# Design review: a minibinder against RuvA

The target is the Holliday junction branch migration complex subunit RuvA, from Pseudomonadota.

Target sequence: MIAMLTGTLVSLGQSDAIIQVGGVGYYFQASSRCLARMGGKGAEVTVLIDTQIRDDRIILTGFADAGVKDAYHLLQTVQGVGVKAALAILSALSPDDLVLAISAADKAMITRADGVGPKLAQRIVNELAEKVSGFQLGPSASLSQPEETAQLSAPQLSVLGDAVSALVNLGYGRSEAHAAVTLVMRGMDNPSLETVLPLALKELGR

Starting minibinder: SRRRRRRREVRRLIRLARYYLRRRRNDKYDVALVAAGLNKYIRDVPDDPDADEIDYRLALYYHFRLVRYFQRNFLQ

The two are predicted to dock like this:
Amino acid sequence: MIAMLTGTLVSLGQSDAIIQVGGVGYYFQASSRCLARMGGKGAEVTVLIDTQIRDDRIILTGFADAGVKDAYHLLQTVQGVGVKAALAILSALSPDDLVLAISAADKAMITRADGVGPKLAQRIVNELAEKVSGFQLGPSASLSQPEETAQLSAPQLSVLGDAVSALVNLGYGRSEAHAAVTLVMRGMDNPSLETVLPLALKELGR
Amino acid sequence: SRRRRRRREVRRLIRLARYYLRRRRNDKYDVALVAAGLNKYIRDVPDDPDADEIDYRLALYYHFRLVRYFQRNFLQ
Repeated sequence: MIAMLTGTLVSLGQSDAIIQVGGVGYYFQASSRCLARMGGKGAEVTVLIDTQIRDDRIILTGFADAGVKDAYHLLQTVQGVGVKAALAILSALSPDDLVLAISAADKAMITRADGVGPKLAQRIVNELAEKVSGFQLGPSASLSQPEETAQLSAPQLSVLGDAVSALVNLGYGRSEAHAAVTLVMRGMDNPSLETVLPLALKELGR
Repeated sequence: SRRRRRRREVRRLIRLARYYLRRRRNDKYDVALVAAGLNKYIRDVPDDPDADEIDYRLALYYHFRLVRYFQRNFLQ
């Protein structure tokens, strides 16, 4: 089992490379983001390797660091996510972006990957949501709801969820987005996404 | 119907997203509202088996483009 290779990149493709170690060339697949981090042809690199044996072939997959390798293995735990899909996702997203997308239930970020449709992206979010909780130290989504949302109706809770999700995807912190949306909804009789979001953005721009 | 109205709305939001992405200057709130509408559509589609795949893929693409635009132009 090959777990790591240190040597010279002698060939570099869009989704694969060859690293030469002591005169031996090792072919490996990798995400485009990993390949970009490894440098160009002729660079001395250390590549983390996952070795798989499929149909009597040895398949090497290379990673720029342990975080990417861990994200790769995490993705493959989802039914329907194989090597190709996992590498496509990691070509579109860093490991941190992947964890964020899953934690925020942001299917949009995941479907940027080639060959990843909305059903697979939803499965990834659903199945990995609890598994990534060990990677994040932030408060749970349910903990952020109880005191500020106890007086809201079901339609108002839907608007709250939509507005907070939108703000998080735009780049605001979840806690500050939730506080801003809750504050502005307090002054409204019939909140909607269209009325709440501009006021919440104004609040966040202070 | 609700399904027909949803299809019309997402297609309108896609057209607005394309319009804003071609302009040099955009209102922060206008961009955020289109992005939020696309985000809501994307979150709702898994519960709608009749959703058009092309509309969903376009919504995802333009939502991503608007979010990146917003972050680069209105966030630090």

All structures and binding effects described here came from computational prediction, not from experiments at the bench.

## 1. Lys40Asp

In the binder's second helix, Lys40 formed a salt bridge with target Asp162 and lay against Leu193. The aspartate variant ranked far worse than the starting design, which remained the current lead. It had no reliable docking position, probably because a short, negative side chain would repel Asp162 and offer Leu193 little nonpolar surface.

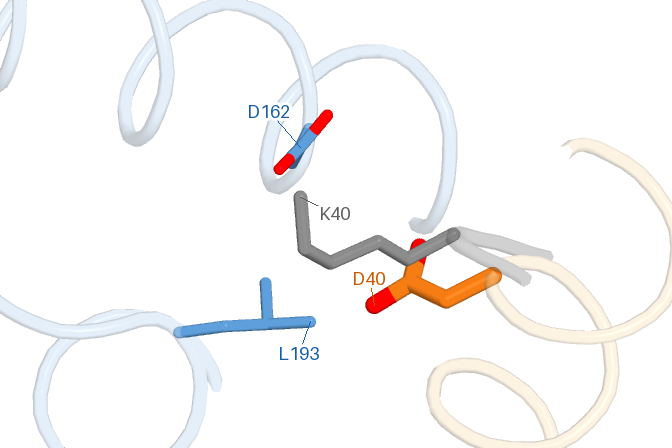
Lys40Asp near target Asp162 and Leu193, with the old side chain gray, the new one orange and target residues blue. The close-ups each come from a single predicted structure, whose polar contacts are dashed; some don't hold up in repeat predictions, and the text doesn't count them.

## 2. Phe64Trp + Phe70Val

Both mutations fell in the binder's third helix, where Phe70 rested on target Leu170 and Tyr172 and Phe64 had no regular partner. Predicted binding was sharply reduced, and no dependable complex emerged. Valine may have been too small to replace the ring at 70, although Trp64 could also have contributed.

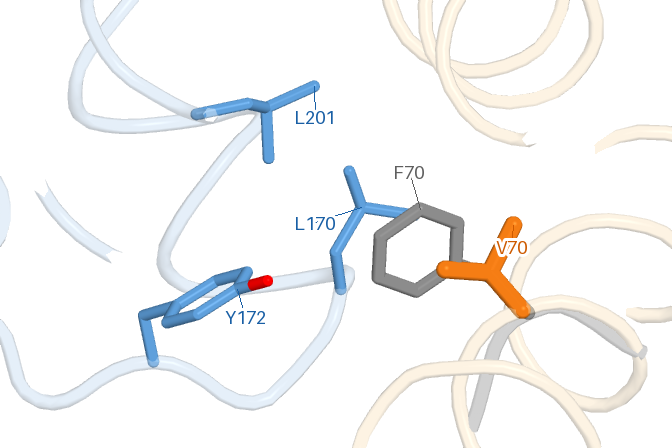
Phe70Val near target Leu170, Tyr172 and Leu201, with the variant overlaid on the earlier pose.

## 3. Arg43Lys + Phe70Gly

From the second helix, binder Arg43 made a salt bridge to target Asp162, hydrogen-bonded to the Gly161 backbone and touched Ser165. Phe70 covered target Leu170 and Tyr172. This variant was a much poorer predicted binder, with an uncertain placement. Lysine keeps the charge but has fewer hydrogen-bond donors, while glycine removes the ring and tends to loosen a helix. Either could have been responsible.

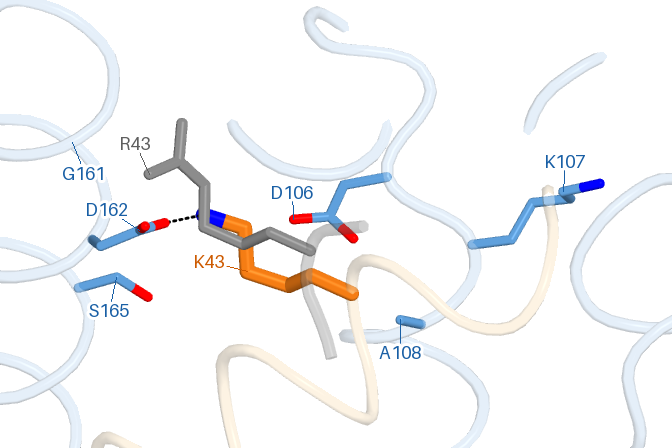
Arg43Lys, with target residues including Gly161, Asp162 and Ser165.

## 4. Ala35Phe + Asn39His

In the binder's second helix, Ala35 only grazed target Leu170, while Asn39 hydrogen-bonded to Ser165 and Asn169. The pair ranked worse than the current lead.

Phe35 reached target Ala166, Asn169 and Leu170. His39 kept the Ser165 bond and touched Met109, but lost the bond to Asn169. The binder also moved, so that its Arg43 no longer lay against Ser165 and its His63 and Val67 left Asn169. The added bulk seems to have made new contacts at the expense of existing ones.

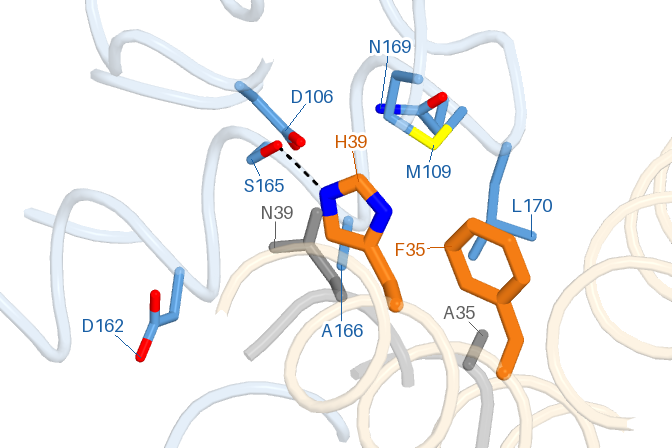
Ala35Phe + Asn39His, with target residues including Ser165, Ala166, Asn169 and Leu170.

## 5. Tyr29Trp

Binder Tyr29, in the second helix, sat against Pro198 and Leu201 of a target helix. With tryptophan there, the design was predicted to bind more weakly. The larger ring kept the same partners while the binder shifted, which may indicate a poorer fit, though the contacts gave no clear cause.

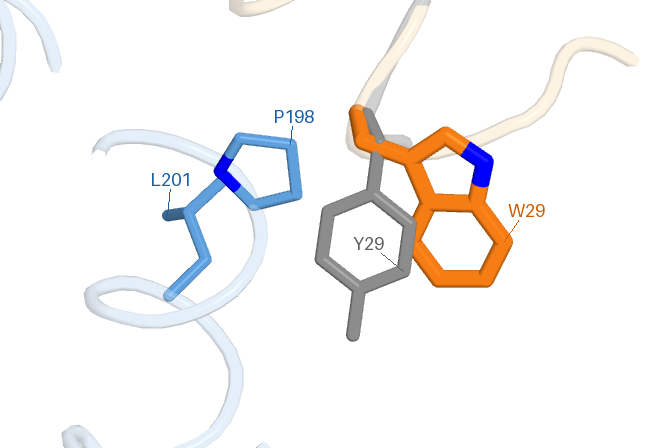
Tyr29Trp beside target Pro198 and Leu201, with the old binder overlaid on the new pose.

## 6. Ile42Met

Ile42, in the binder's second helix, had no consistent contact with the target. Predicted binding was essentially unchanged by methionine, and the current lead was kept. The pose moved, but Met42 found no lasting partner either, suggesting that this exchange of nonpolar side chains mattered little to the interface.

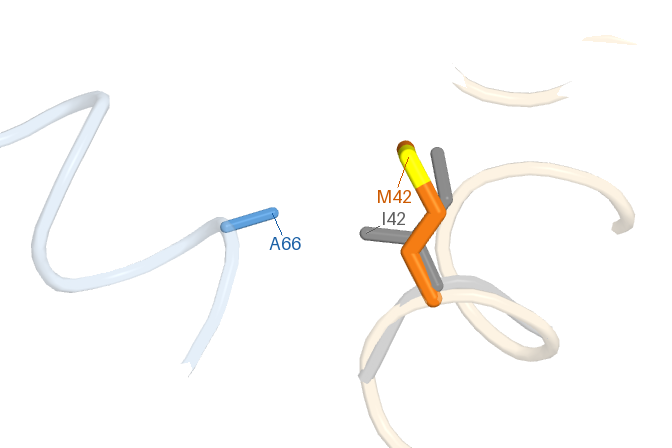
Ile42Met and target Ala66, with the old binder overlaid on the new pose.

## 7. Leu33Met + Ala35Gly

Binder Leu33 nestled against target Glu194, Leu197 and Pro198, and Ala35, in the same helix, brushed Leu170. Together the mutations were expected to hurt greatly, and the variant could not be placed with confidence. Flexible methionine may have fitted less snugly than leucine, or glycine may have destabilized the helix.

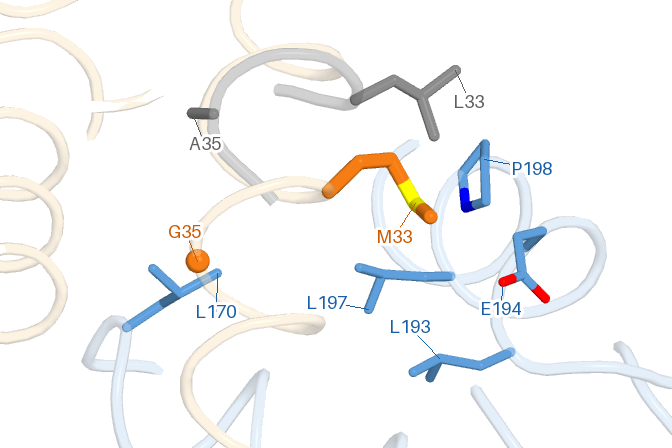
Leu33Met + Ala35Gly, with target Leu170, Leu193, Glu194, Leu197 and Pro198.

## 8. Phe64Tyr + Phe70Ile

This variant again changed binder Phe64, which lacked a regular target partner, and Phe70, which met target Leu170 and Tyr172. It ranked far below the current lead and had no convincing pose. Isoleucine is nonpolar but lacks a flat aromatic face, so hydrophobicity alone may not suffice at 70. An effect of Tyr64 could not be excluded.

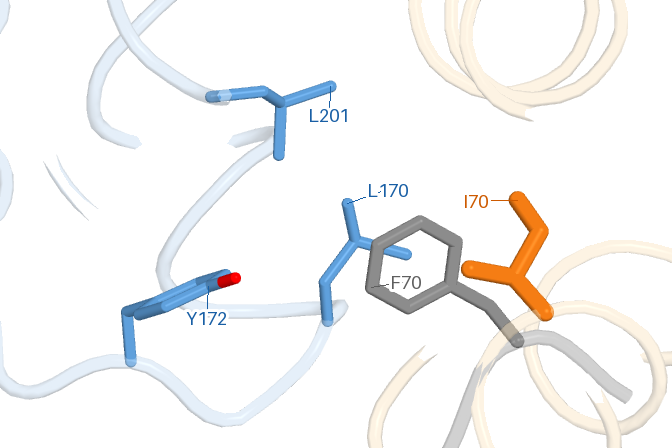
Phe70Ile near target Leu170, Tyr172 and Leu201.

## 9. Tyr29Trp + Asn39Lys

Binder Tyr29 contacted target Pro198 and Leu201, and Asn39 supplied hydrogen bonds to Ser165 and Asn169. The combination was predicted to bind far more weakly, with no trustworthy arrangement of the chains. Tyr29Trp alone had cost less, which implicated Lys39 in the further loss. Asparagine's compact amide both donates and accepts hydrogen bonds, whereas lysine's long side chain only donates.

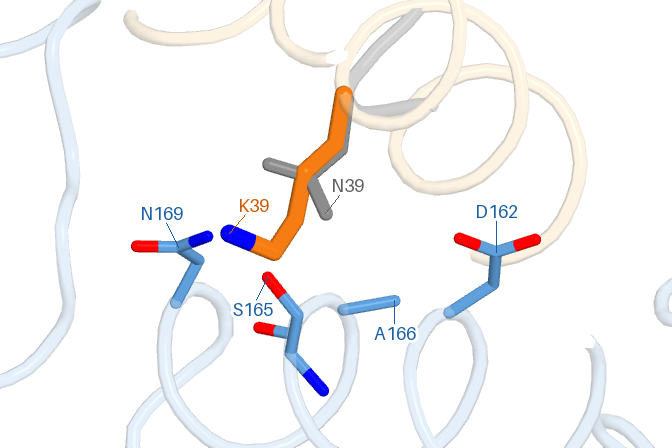
Asn39Lys near target Asp162, Ser165, Ala166 and Asn169, with the variant overlaid on the earlier pose.

## 10. Phe70Ser

Here the binder ring lying on target Leu170 and Tyr172 was replaced with no accompanying mutation. Predicted binding was greatly reduced, and the docking became unreliable. Changing Phe70 was therefore enough to cause a loss like those of the valine, glycine and isoleucine variants. All were consistent with this patch needing a broad aromatic side chain.

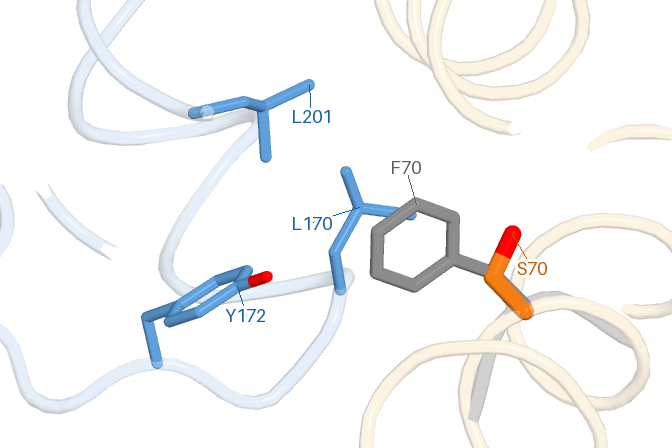
Phe70Ser near target Leu170, Tyr172 and Leu201, with the variant overlaid on the earlier pose.

## 11. Tyr29Lys + Leu75Glu

Binder Tyr29 leaned on target Pro198 and Leu201, while Leu75, in the binder's C-terminal loop, lay over target Gly171 and Tyr172. The variant was a poorer predicted binder than the current lead.

Lys29 retained only Pro198, and Glu75 had no stable partner. In the altered pose, binder Lys28 gained a hydrogen bond to target Tyr172, but binder Gln71 stopped resting against Leu170. The new bond apparently did not repay the lost nonpolar contact.

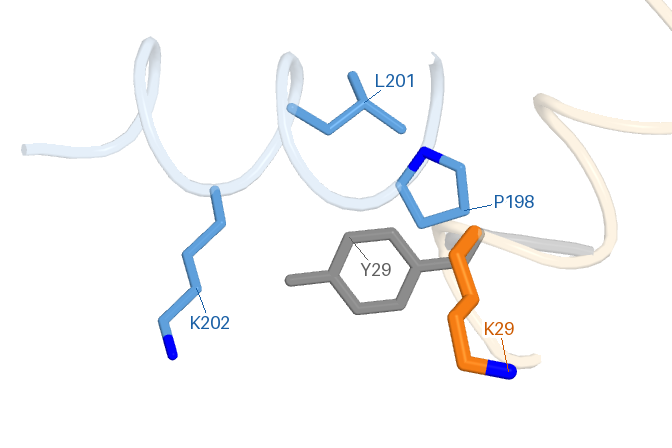
Tyr29Lys, with target Pro198, Leu201 and Lys202.

## 12. Ala36Val + Glu53Asp

Ala36, in the binder's second helix, touched target Leu193, whereas Glu53, in the third, had no persistent contact. The variant ranked much worse and lacked a credible binding position. Branched valine may have crowded a space suited to alanine, but both new residues are also poorer helix formers, and their effects were not separated.

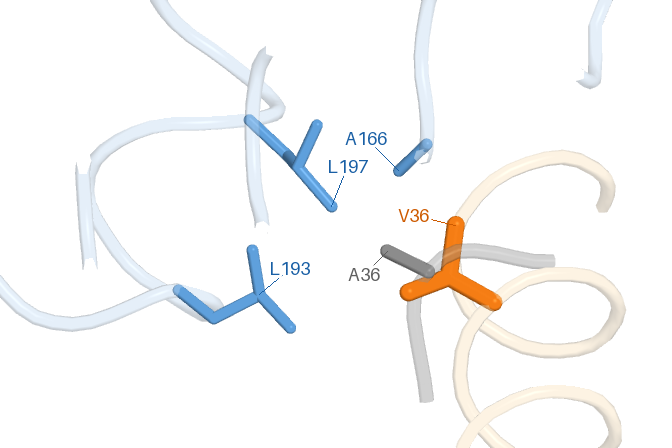
Ala36Val near target Ala166, Leu193 and Leu197.

## 13. Leu60Arg

Leu60, in the binder's third helix, did not regularly meet the target. Arginine improved predicted binding, and this variant became the current lead. The binder shifted, yet Arg60 formed no consistent contact of its own, so the contacts left the gain unexplained.

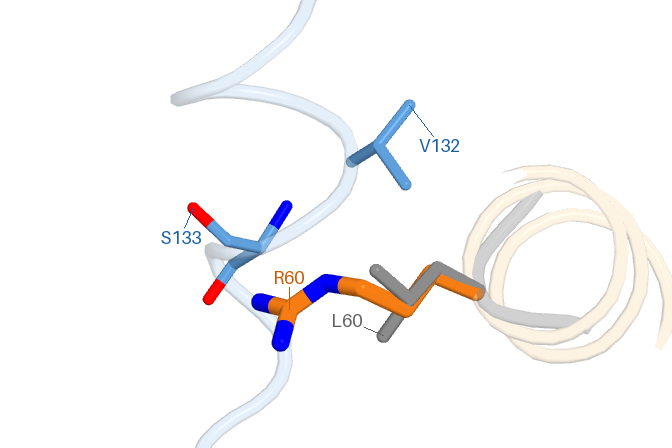
Leu60Arg, with target Val132 and Ser133 and the old binder overlaid on the new pose.

## 14. Tyr62Ile + Gln71Phe

In the third helix of the current lead, Gln71 hydrogen-bonded to the backbone of target Leu170, and Tyr62 had no steady partner. These mutations were expected to hurt binding and were not kept. The pose changed, with Phe71 only skimming Leu170 and Ile62 still unengaged. Phenylalanine's side chain cannot replace that hydrogen bond, a plausible cause, though Ile62 was not tested alone.

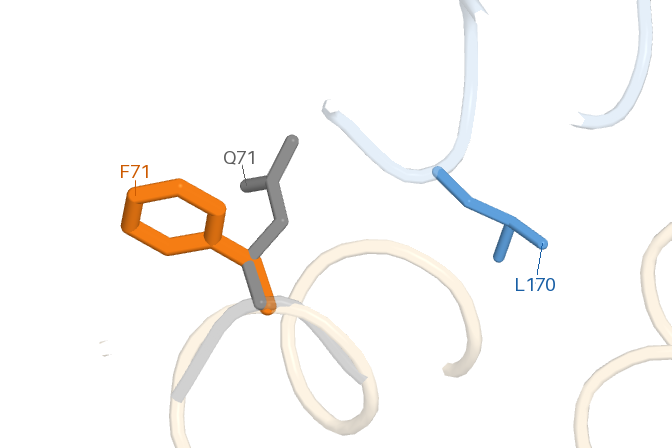
Gln71Phe beside target Leu170, with the old binder overlaid on the new pose.

## 15. Pro46Ala + Gln71Arg

Pro46, at the end of the binder's second helix, had no lasting target contact, while Gln71 bonded to the backbone of target Leu170. The variant ranked better and became the current lead, carrying both mutations alongside Arg60.

Arg71 hydrogen-bonded to the backbone of target Asn169 instead, and Ala46 had no regular partner at this stage. As the binder moved, its Arg43 lost the bond to target Gly161. Arginine's reach may suit the backbone carbonyls here, and alanine may have eased the helix end, but neither could be credited alone.

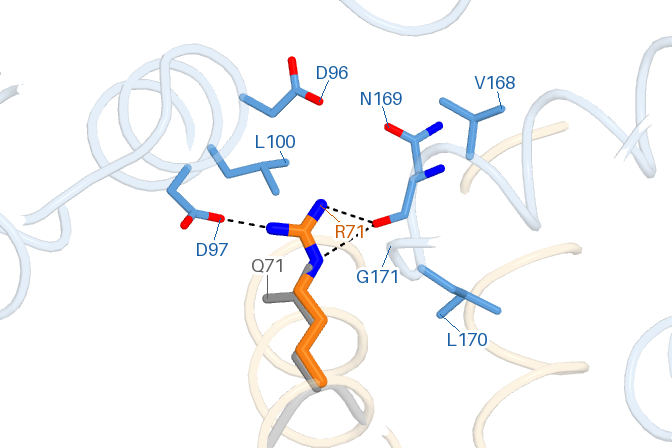
Gln71Arg, with target residues including Asn169, Leu170 and Gly171 and the old binder overlaid on the new pose.

## 16. Arg43Ala

In the current lead, binder Arg43 paired with target Asp162, touched Ser165 and hydrogen-bonded to Ser142. The alanine variant was predicted to bind more weakly and was set aside. Ala43 made no steady contact, and the pose shifted. Binder Asp44 no longer sat close to the like-charged target Asp162, but that relief apparently did not offset losing the salt bridge and its neighboring contacts.

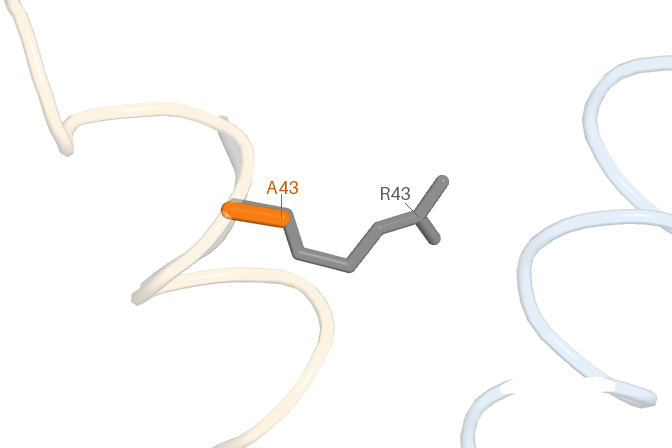
Arg43Ala, with the old binder overlaid on the new pose and no target residue near enough to draw.

## 17. Arg60Leu + Phe64Arg

By this stage, binder Arg60 lightly brushed target Ser103, Ser133 and Gln136, and Phe64 lay against target Leu100, Ala101 and Ala104. Restoring leucine at 60 while placing arginine at 64 gave a better predicted binder, which became the current lead.

The pose changed, with binder Arg64 resting on Leu48 in a target strand and Leu60 just reaching target Ala64. Arginine's long stem can cover a nonpolar residue while its charge stays exposed, which may have suited this arrangement. The mutations were not separated, but Arg60 was evidently dispensable in this background.

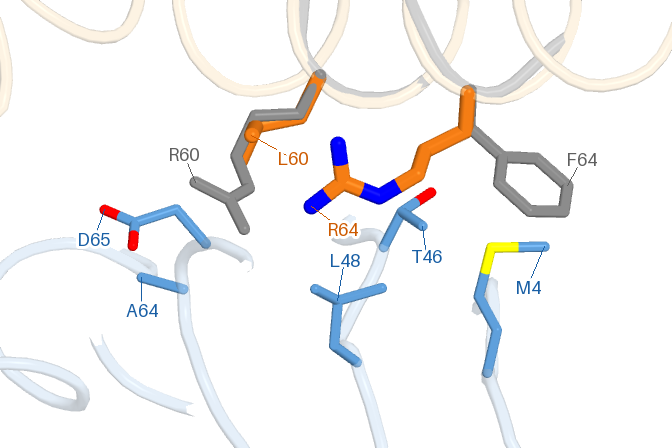
Arg60Leu + Phe64Arg, with target residues including Thr46, Leu48 and Ala64 and the old binder overlaid on the new pose.

## 18. Asp47Asn + Tyr56His

Asp47, in a binder loop, formed a salt bridge with target Arg33. Tyr56, in the third helix, lay along target Arg37 and hydrogen-bonded to it. The variant ranked about level with the current lead, which was retained. The binder shifted, and neither new residue kept a steady contact, suggesting that these interactions added little or were offset by the movement.

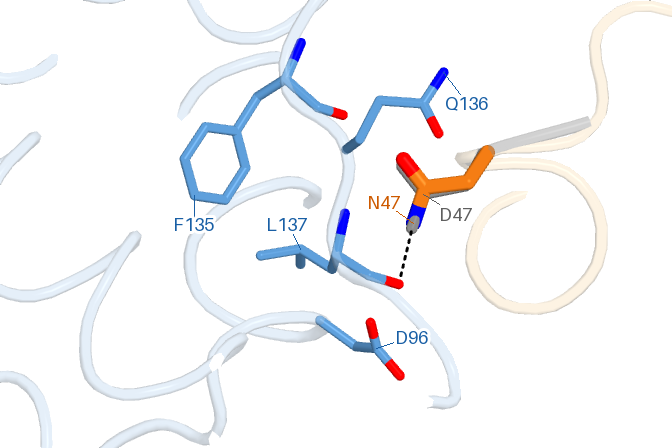
Asp47Asn, with target Asp96, Phe135, Gln136 and Leu137 and the old binder overlaid on the new pose.

## The best design and what RuvA favors

The best design was variant 17, which differed from the start by Pro46Ala + Phe64Arg + Gln71Arg. It ranked far better than the starting design, and its interface was predicted with confidence.

Final sequence: SRRRRRRREVRRLIRLARYYLRRRRNDKYDVALVAAGLNKYIRDVADDPDADEIDYRLALYYHRRLVRYFRRNFLQ

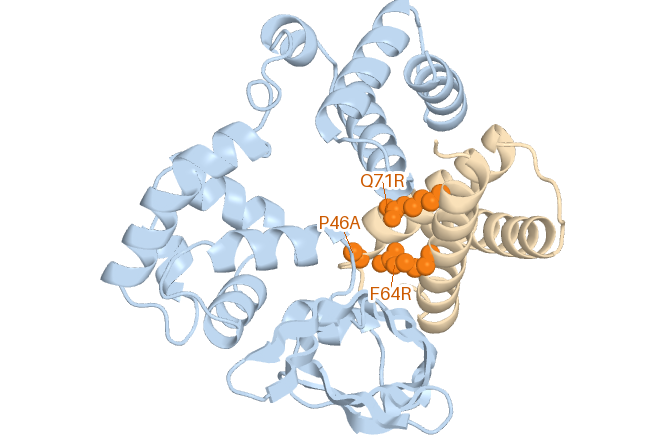
The final complex, with the target pale blue, the binder pale orange and side chains that differ from the start as orange spheres.

The predictions favored an aromatic ring at binder position 70, against target Leu170 and Tyr172, and positive side chains at 40 and 43, facing target Asp162. They also preferred tyrosine to tryptophan at 29, over target Pro198 and Leu201. Single mutations supported each of these choices.

Paired mutations gave less certain support for Asn39 bonding to target Ser165 and Asn169, Leu33 and a small Ala36 against target residues 193 to 198, and Leu75 over target Gly171 and Tyr172. They also pointed to a hydrogen-bond donor at 71 for the target backbone near Asn169, and to Arg64 against target Leu48. Further contacts, from binder Ala46, Asp47, Glu53, Tyr56 and Arg57 to target residues 33 to 45, had no demonstrated individual benefit.

The predictions argued against a negative charge at 40, shrinking Phe70 or Arg43 and, more tentatively, adding bulk at 35, 36 or 39. They favored extending the interface while preserving its aromatic and charged anchors.